Mutational analysis of a minibinder against ribosome-binding factor A

Target, bacterial ribosome-binding factor A: MSVLPYKRADRVAELLKEEISRILAEEVKDPRIGMVTITRVRLTDDLRYARVYFSVMGGVQKRDQSLTGLNRAKQFIRAEIRAHTDLRYTPEVEFLYDDSLDYSERIEHLIAEIHRSKENDEA

Starting binder: DPYLESSYFKAGIRVYGHYKKAMELYREGADPALVRALAREILALYERLSADAANGSSREFYRRLSVALDELRAIVAQ

Predicted structure:
């Protein structure tokens, strides 16, 4: 058992991450939605509002297409959550692109540039 | 361990790895402008994650991470 502070909102957020991942893989057929991964879910303490972060391969165009498809599937996704969980209220869902991989790419490029600079200086 | 499998904990571990690399490059005397840019990107990544992580099971790890990142904040201020 974890000794860390463990809020009900955190437990429900991880449940939602799993359930939304399943729904997207098994139930949603929108061709605009690419190979998305649900990366993080943040749920408000009152359990009424969820930010659902996703990643997808394929650049800005695939990101925008997937966001459009996710937004159009939102009510279906909420209905499936209601049907398959014991939540008193199904939270509102906001889909957001998880740009943390974009930051990691820029970080790696900067590291490579620094290494090239050091090689040129021979220092 | 469910704590170690948290998506926020895993993301925070990557931020910590970037921090360690940046400090290594800084100690080696790498180009100050490039090291400052690197520090800014690492701090921005931390900020993207930390608001959500502050209310979750990774809260303590992110607090400790923020303390370590003070070294990067000092680099950016130069």
């Amino acid at each position: 058992m974890s000794v860390l502070p463990y809020k009900r909102a955190d437990r429900v957020a991880e449940l939602l991450k799993e359930e939304i991942s399943r729904i997207l893989a098994e139930e949603v057929k929108d061709p605009r939605i690419g190979m998305v991964t649900i990366t993080r879910v943040r749920l408000t303490d009152d359990l009424r509002y969820a930010r659902v972060y996703f990643s997808v391969m394929g650049g800005v165009q695939k990101r925008d297409q997937s966001l459009t498809g996710l937004n159009r599937a939102k009510q279906f996704i909420r209905a499936e959550i209601r049907a398959h969980t014991d939540l008193r209220y199904t939270p509102e869902v906001e889909f957001l692109y998880d740009d943390s991989l974009d930051y990691s790419e820029r970080i790696e490029h900067l590291i490579a540039e620094i290494h090239r600079s050091k090689e040129n200086d021979e220092a | 361990d469910p704590y170690l499998e948290s998506s926020y904990f895993k993301a925070g571990i990557r931020v910590y790895g970037h921090y360690k690399k940046a400090m290594e490059l800084y100690r080696e005397g790498a180009d100050p402008a490039l090291v400052r840019a690197l520090a800014r990107e690492i701090l921005a990544l931390y900020e993207r994650l930390s608001a959500d992580a502050a209310n979750g099971s990774s809260r303590e790890f992110y607090r400790r991470l923020s303390v370590a990142l003070d070294e990067l904040r000092a680099i950016v201020a130069q």

All complexes were computer models, and the effects on binding were predicted from their interfaces rather than measured.

Step 1. The binder mutations S7→V and N55→Q lowered predicted affinity sharply. In helix 1, S7 had lain against target K17 and hydrogen-bonded to the backbone of target T39, whereas valine, lacking a hydroxyl, held no steady contact. Loop residue 55 only grazed the target in either form. The lost hydrogen bond was a plausible cause, although binder L49 also lost contact with target R40.

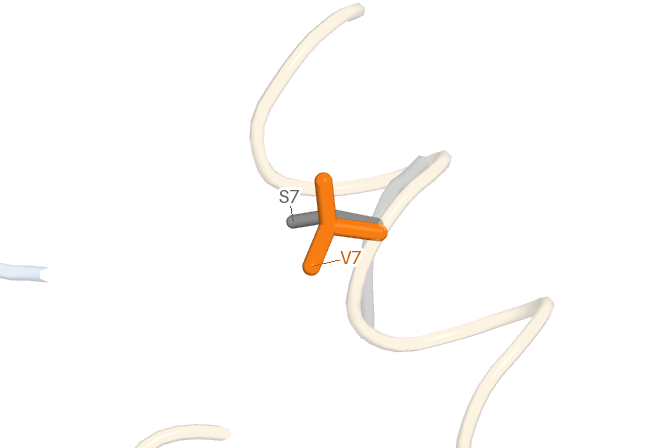
S7→V, with the old binder laid onto the new pose (old side chain gray, new orange); target residues, blue elsewhere, are too distant to be drawn. Throughout, dashed lines are the polar contacts of just the one model drawn; the text goes by what most predictions agree on, which may be fewer bonds.

Step 2. Y8→H with R59→Y left predicted affinity about the same. The helix 1 tyrosine had packed against target R40 and hydrogen-bonded to it; histidine rested on target R42 instead, and binder D52 gained a salt bridge to target R51. These exchanges may have balanced out. Position 59, in helix 3, had no lasting contact before or after.

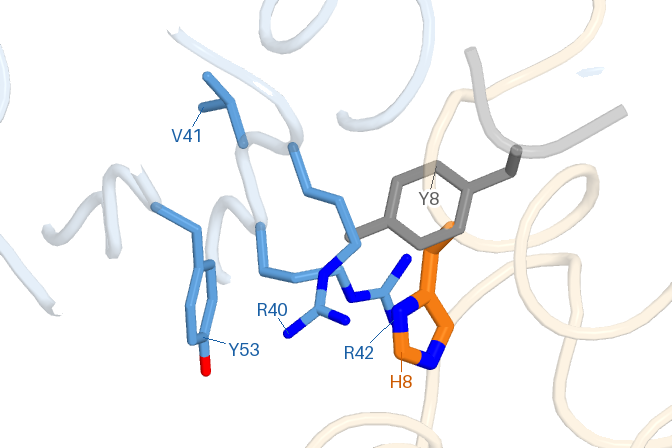
Y8→H beside target R40, V41, R42 and Y53.

Step 3. With I42→M and D52→G, both in helix 2, predicted affinity was far lower. I42 had touched target I107, while D52 had formed salt bridges with target R40 and R42 and a hydrogen bond with target Y53. The variant could not be placed reliably, so its contacts were unknown. Glycine removes the carboxylate and tends to loosen helices, either of which could have contributed.

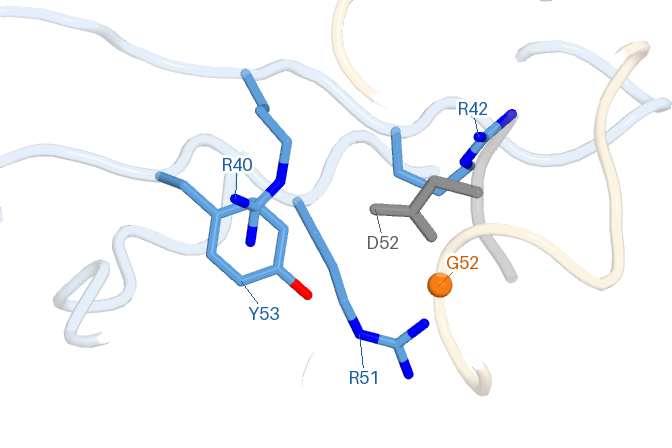
D52→G with target R40, R42, R51 and Y53.

Step 4. S7→N and L34→Y caused a large fall in predicted affinity. Asparagine lay against target R40, giving up serine's contacts with target K17 and T39. In helix 2, L34 had met target E113 and I114, but the bulkier tyrosine kept only I114. Either replacement may have been too large for its site.

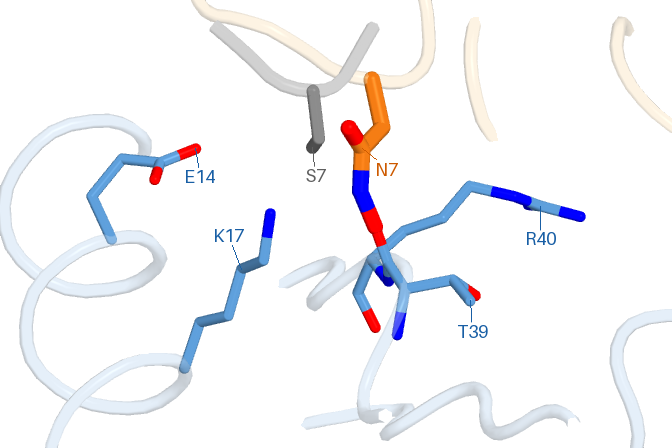
S7→N near target E14, K17, T39 and R40.

Step 5. After L25→M and G56→D, predicted affinity was essentially unchanged. In helix 1, methionine extended leucine's contact with target I114 to include I111 and H115. In helix 3, the new aspartate sat close to the like charge of target D10. Repulsion may have offset the broader packing, or both may have mattered little.

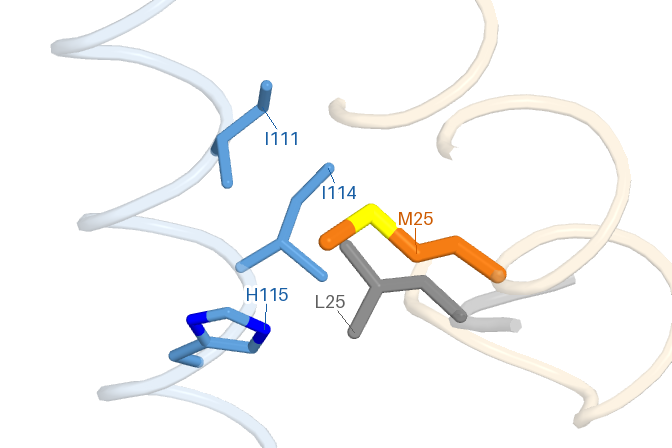
L25→M with target I111, I114 and H115.

Step 6. Y8→E and R48→K made no appreciable difference to predicted affinity. Glutamate traded tyrosine's contacts with target R40 for a salt bridge to target R42. In helix 2, lysine preserved the salt bridge to target D99 but not arginine's packing against target Y103. The new charge pair possibly compensated for the losses.

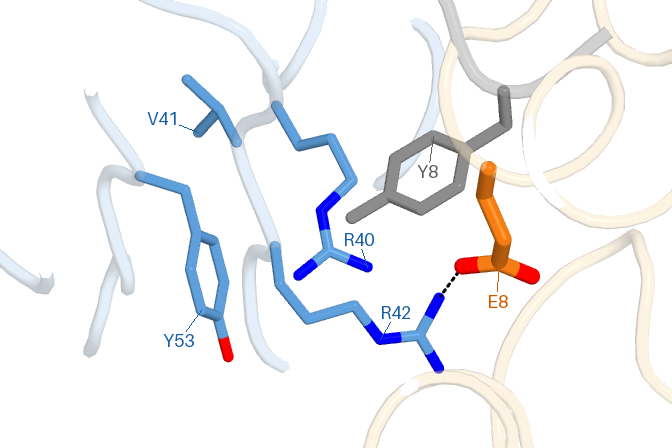
Y8→E alongside target R40, V41, R42 and Y53.

Step 7. When S7→F was combined with E41→I, predicted affinity fell steeply, and the models gave no dependable binding arrangement. In the parent, E41 of helix 2 had lain against target R106 and I107 and formed a salt bridge with the arginine, which isoleucine cannot do. That loss, or a large ring in place of the small S7, may have been responsible.

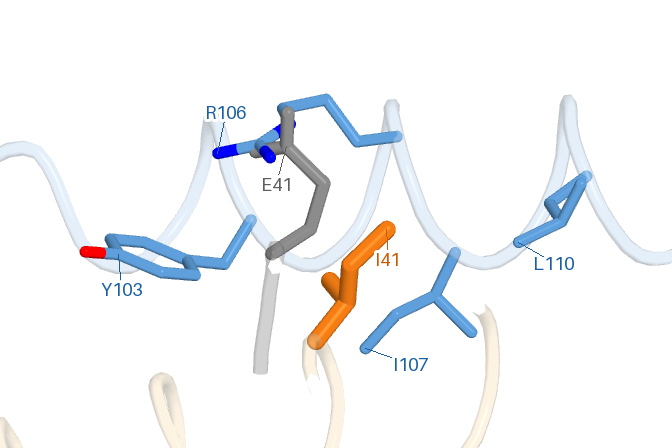
E41→I with target Y103, R106, I107 and L110.

Step 8. K21→M and A37→Q gave a predicted affinity similar to the parent's. Position 21 in helix 1 still touched target I111, and position 37 in helix 2 still touched target L110. Methionine presumably offered the same kind of nonpolar surface as lysine's hydrocarbon stem.

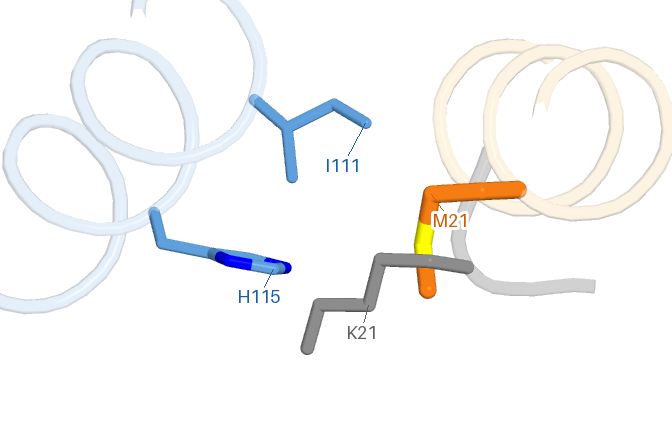
K21→M next to target I111 and H115.

Step 9. The pair L25→E and D52→Y had much lower predicted affinity. No trustworthy pose emerged, so any explanation rested on the parent's contacts. Glutamate would put a charge beside the nonpolar target I114, and tyrosine could not maintain the salt bridges to target R40 and R42. As in step 3, the loss of D52 was not tested alone.

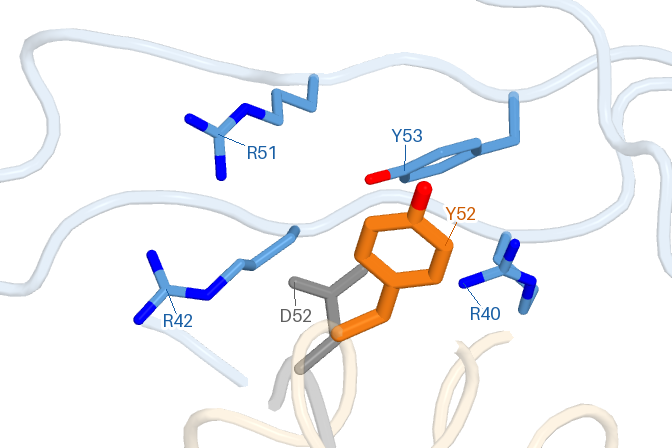
D52→Y, with the variant laid onto the parent's pose, among target R40, R42, R51 and Y53.

Step 10. With L49→I and S58→Q, predicted affinity rose. Isoleucine in helix 2 packed against target R40, as leucine had. In helix 3, glutamine brushed target Y6 where serine had made no steady contact, and the neighbouring binder S57 gained a hydrogen bond to the backbone of target K7. That bond may have helped, since the mutated residues' own contacts explained little. This variant replaced the starting design as the parent.

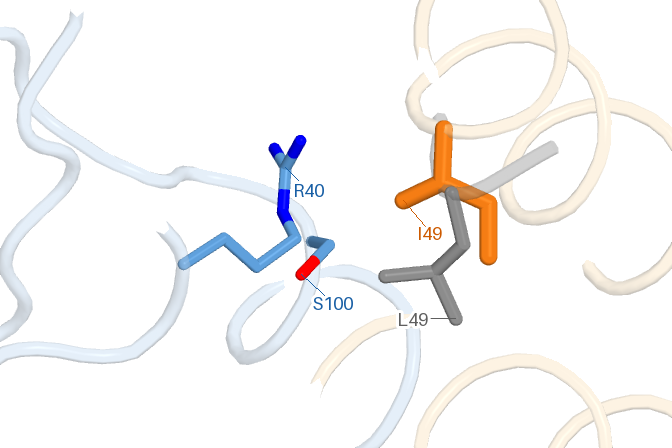
L49→I with target R40 and S100.

Step 11. P2→T together with K21→H lowered predicted affinity. In the binder's N-terminal loop, P2 had packed against target Y6 and hydrogen-bonded to it through its own backbone; threonine scarcely reached it. Histidine kept lysine's contact with target I111. Binder S7 and Y8 also parted from target R40, and these losses apparently outweighed new contacts at binder D52, A54 and N55.

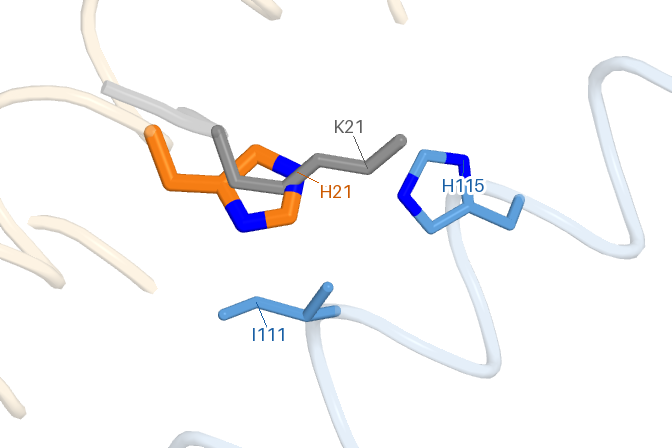
K21→H beside target I111 and H115.

Step 12. Y8→D and L25→I gave higher predicted affinity. Tyrosine had engaged only target R40, whereas aspartate formed salt bridges with both R40 and R42, although binder D52 lost its own bridge to R40. Isoleucine covered target I111 as well as I114. Pairing with both arginines may have distinguished aspartate from the glutamate of step 6, but neither mutation was isolated. Both were carried forward.

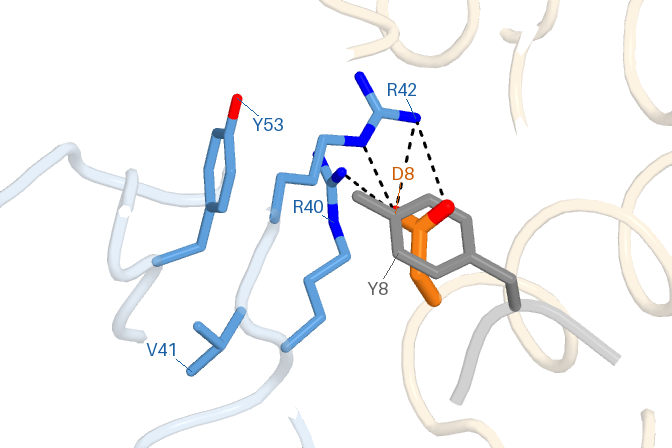
Y8→D with target R40, V41, R42 and Y53.

Step 13. Following L45→I and A53→D, predicted affinity was far below the parent's. In helix 2, L45 had spanned target S100, Y103 and I107, but isoleucine reached only Y103. The loop aspartate lay against target R42 without forming a salt bridge, and binder D8 lost its packing on that arginine. A β-branched side chain may have fitted the target helix poorly, though D53 could have shared the blame.

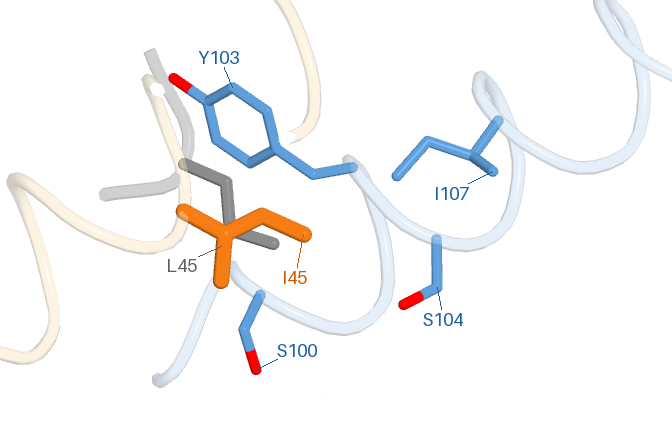
L45→I facing target S100, Y103, S104 and I107.

Step 14. K21→A and Q58→N hardly moved predicted affinity. Alanine lost most of lysine's contact with target I111, and asparagine exchanged glutamine's packing on target R42 in this parent for a hydrogen bond to target D10. Together with step 8, this suggested that the charge of binder K21 was dispensable.

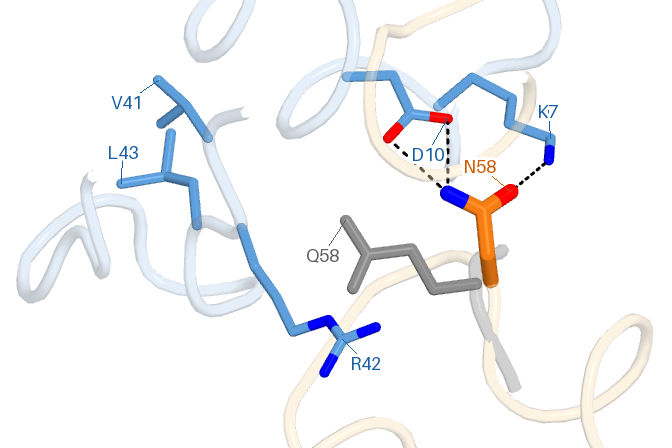
Q58→N among target K7, D10, V41, R42 and L43.

Step 15. On introducing E5→D and F61→L, predicted affinity fell. Loop position 5 only skimmed target E14 with either acid. In helix 3, F61 had rested on target L4, while the smaller leucine found no stable partner. Loss of this hydrophobic contact with the target's N-terminal tail seemed the likelier cause.

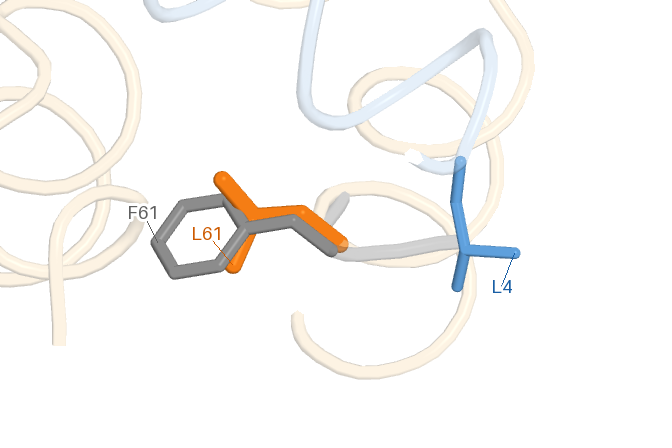
F61→L near target L4.

Step 16. With Y3→T and L65→V, predicted affinity stayed roughly level. Loop residue Y3 had packed against target L4 and hydrogen-bonded to its backbone, and L65 in helix 3 had touched target M1. Neither shorter replacement held a contact, suggesting that these particular interactions with the tail contributed little.

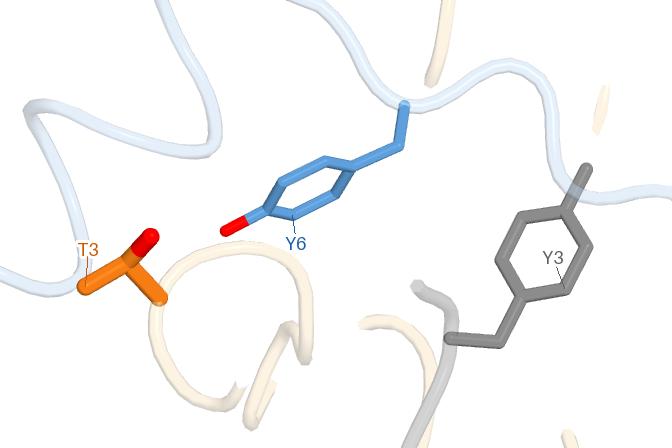
Y3→T, with the old binder laid onto the new pose, near target Y6.

Step 17. D8→N and Y16→F produced a steep fall in predicted affinity. Asparagine hydrogen-bonded to target R42 and the backbone of target V41, but both salt bridges were gone. In helix 1, F16 reached target M1, where tyrosine had made no steady contact. Because asparagine is nearly aspartate's shape, the missing charge was the most plausible explanation, though an effect of F16 could not be excluded.

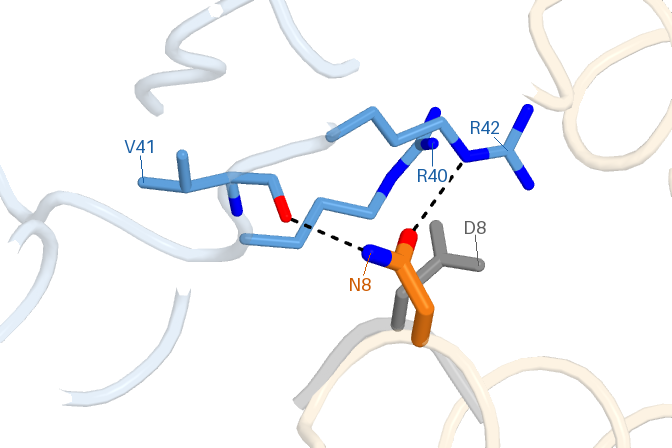
D8→N with target R40, V41 and R42.

Step 18. H18→Y and the reversion I49→L raised predicted affinity. In helix 1, histidine had hydrogen-bonded to target S104 and touched I107; tyrosine lay across target S104, I107 and E108 and hydrogen-bonded to E108. Position 49 kept its backbone hydrogen bond to target R42, and binder S57 and E60 gained contact with target P5. Tyrosine's longer reach offered a reasonable, unisolated explanation. The variant became the parent.

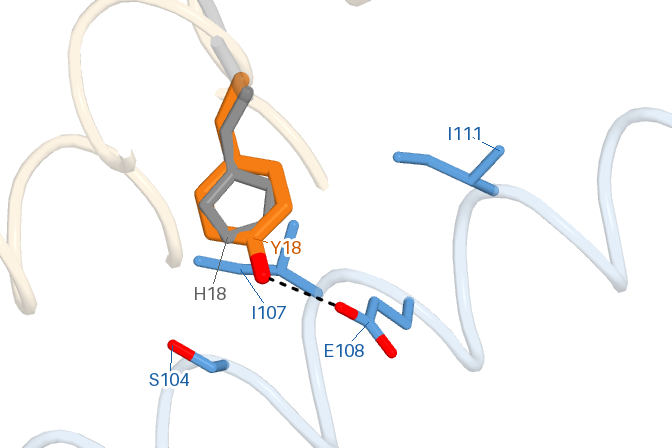
H18→Y against target S104, I107, E108 and I111.

Step 19. Y3→R and R64→L left predicted affinity much as it was. Y3 had covered target L4, P5 and Y6, whereas arginine met only Y6. In helix 3, leucine gave up R64's hydrogen bond to target S2 and its packing on L4. Binder F61 also lost target L4, which cautioned against attributing step 15 to that contact alone. The parent was retained.

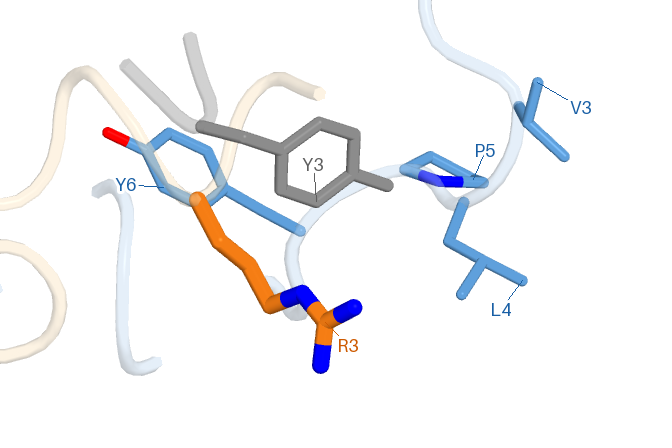
Y3→R along target V3, L4, P5 and Y6.

The best design came from step 18. It differed from the start by Y8→D, H18→Y, L25→I and S58→Q, had much higher predicted affinity, and formed a confidently modelled interface.

Final binder: DPYLESSDFKAGIRVYGYYKKAMEIYREGADPALVRALAREILALYERLSADAANGSQREFYRRLSVALDELRAIVAQ

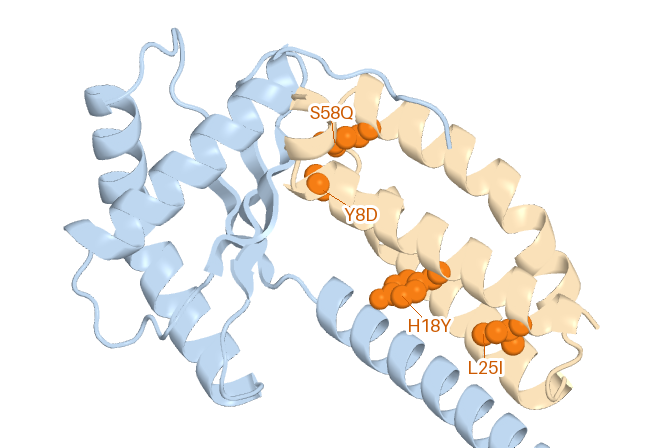
The final complex, with the target pale blue, the binder pale orange and side chains that differ from the start as orange spheres.

The predictions favored acidic binder residues opposite the target's basic strand: aspartate at position 8, bridging target R40 and R42, and aspartate at 52, near target R42, R51 and Y53. Along the target's C-terminal helix, they favored aliphatic binder residues (I25, L34 and L45, alongside L38 and I42) against target Y103, I107, L110, I111 and I114. Around these, binder Y18 reached target E108, while binder E41 and R48 paired with target R106 and D99. A small serine suited binder position 7, an aromatic ring suited 61, and either amide served at 58, whereas positions 3, 64 and 65 tolerated change.

Because mutations came in pairs, these assignments remained inferences. The changes to avoid, as predicted, were neutralizing binder D8, E41 or D52, enlarging S7 or L34, placing a charge at 25 or a β-branch at 45, and shrinking F61.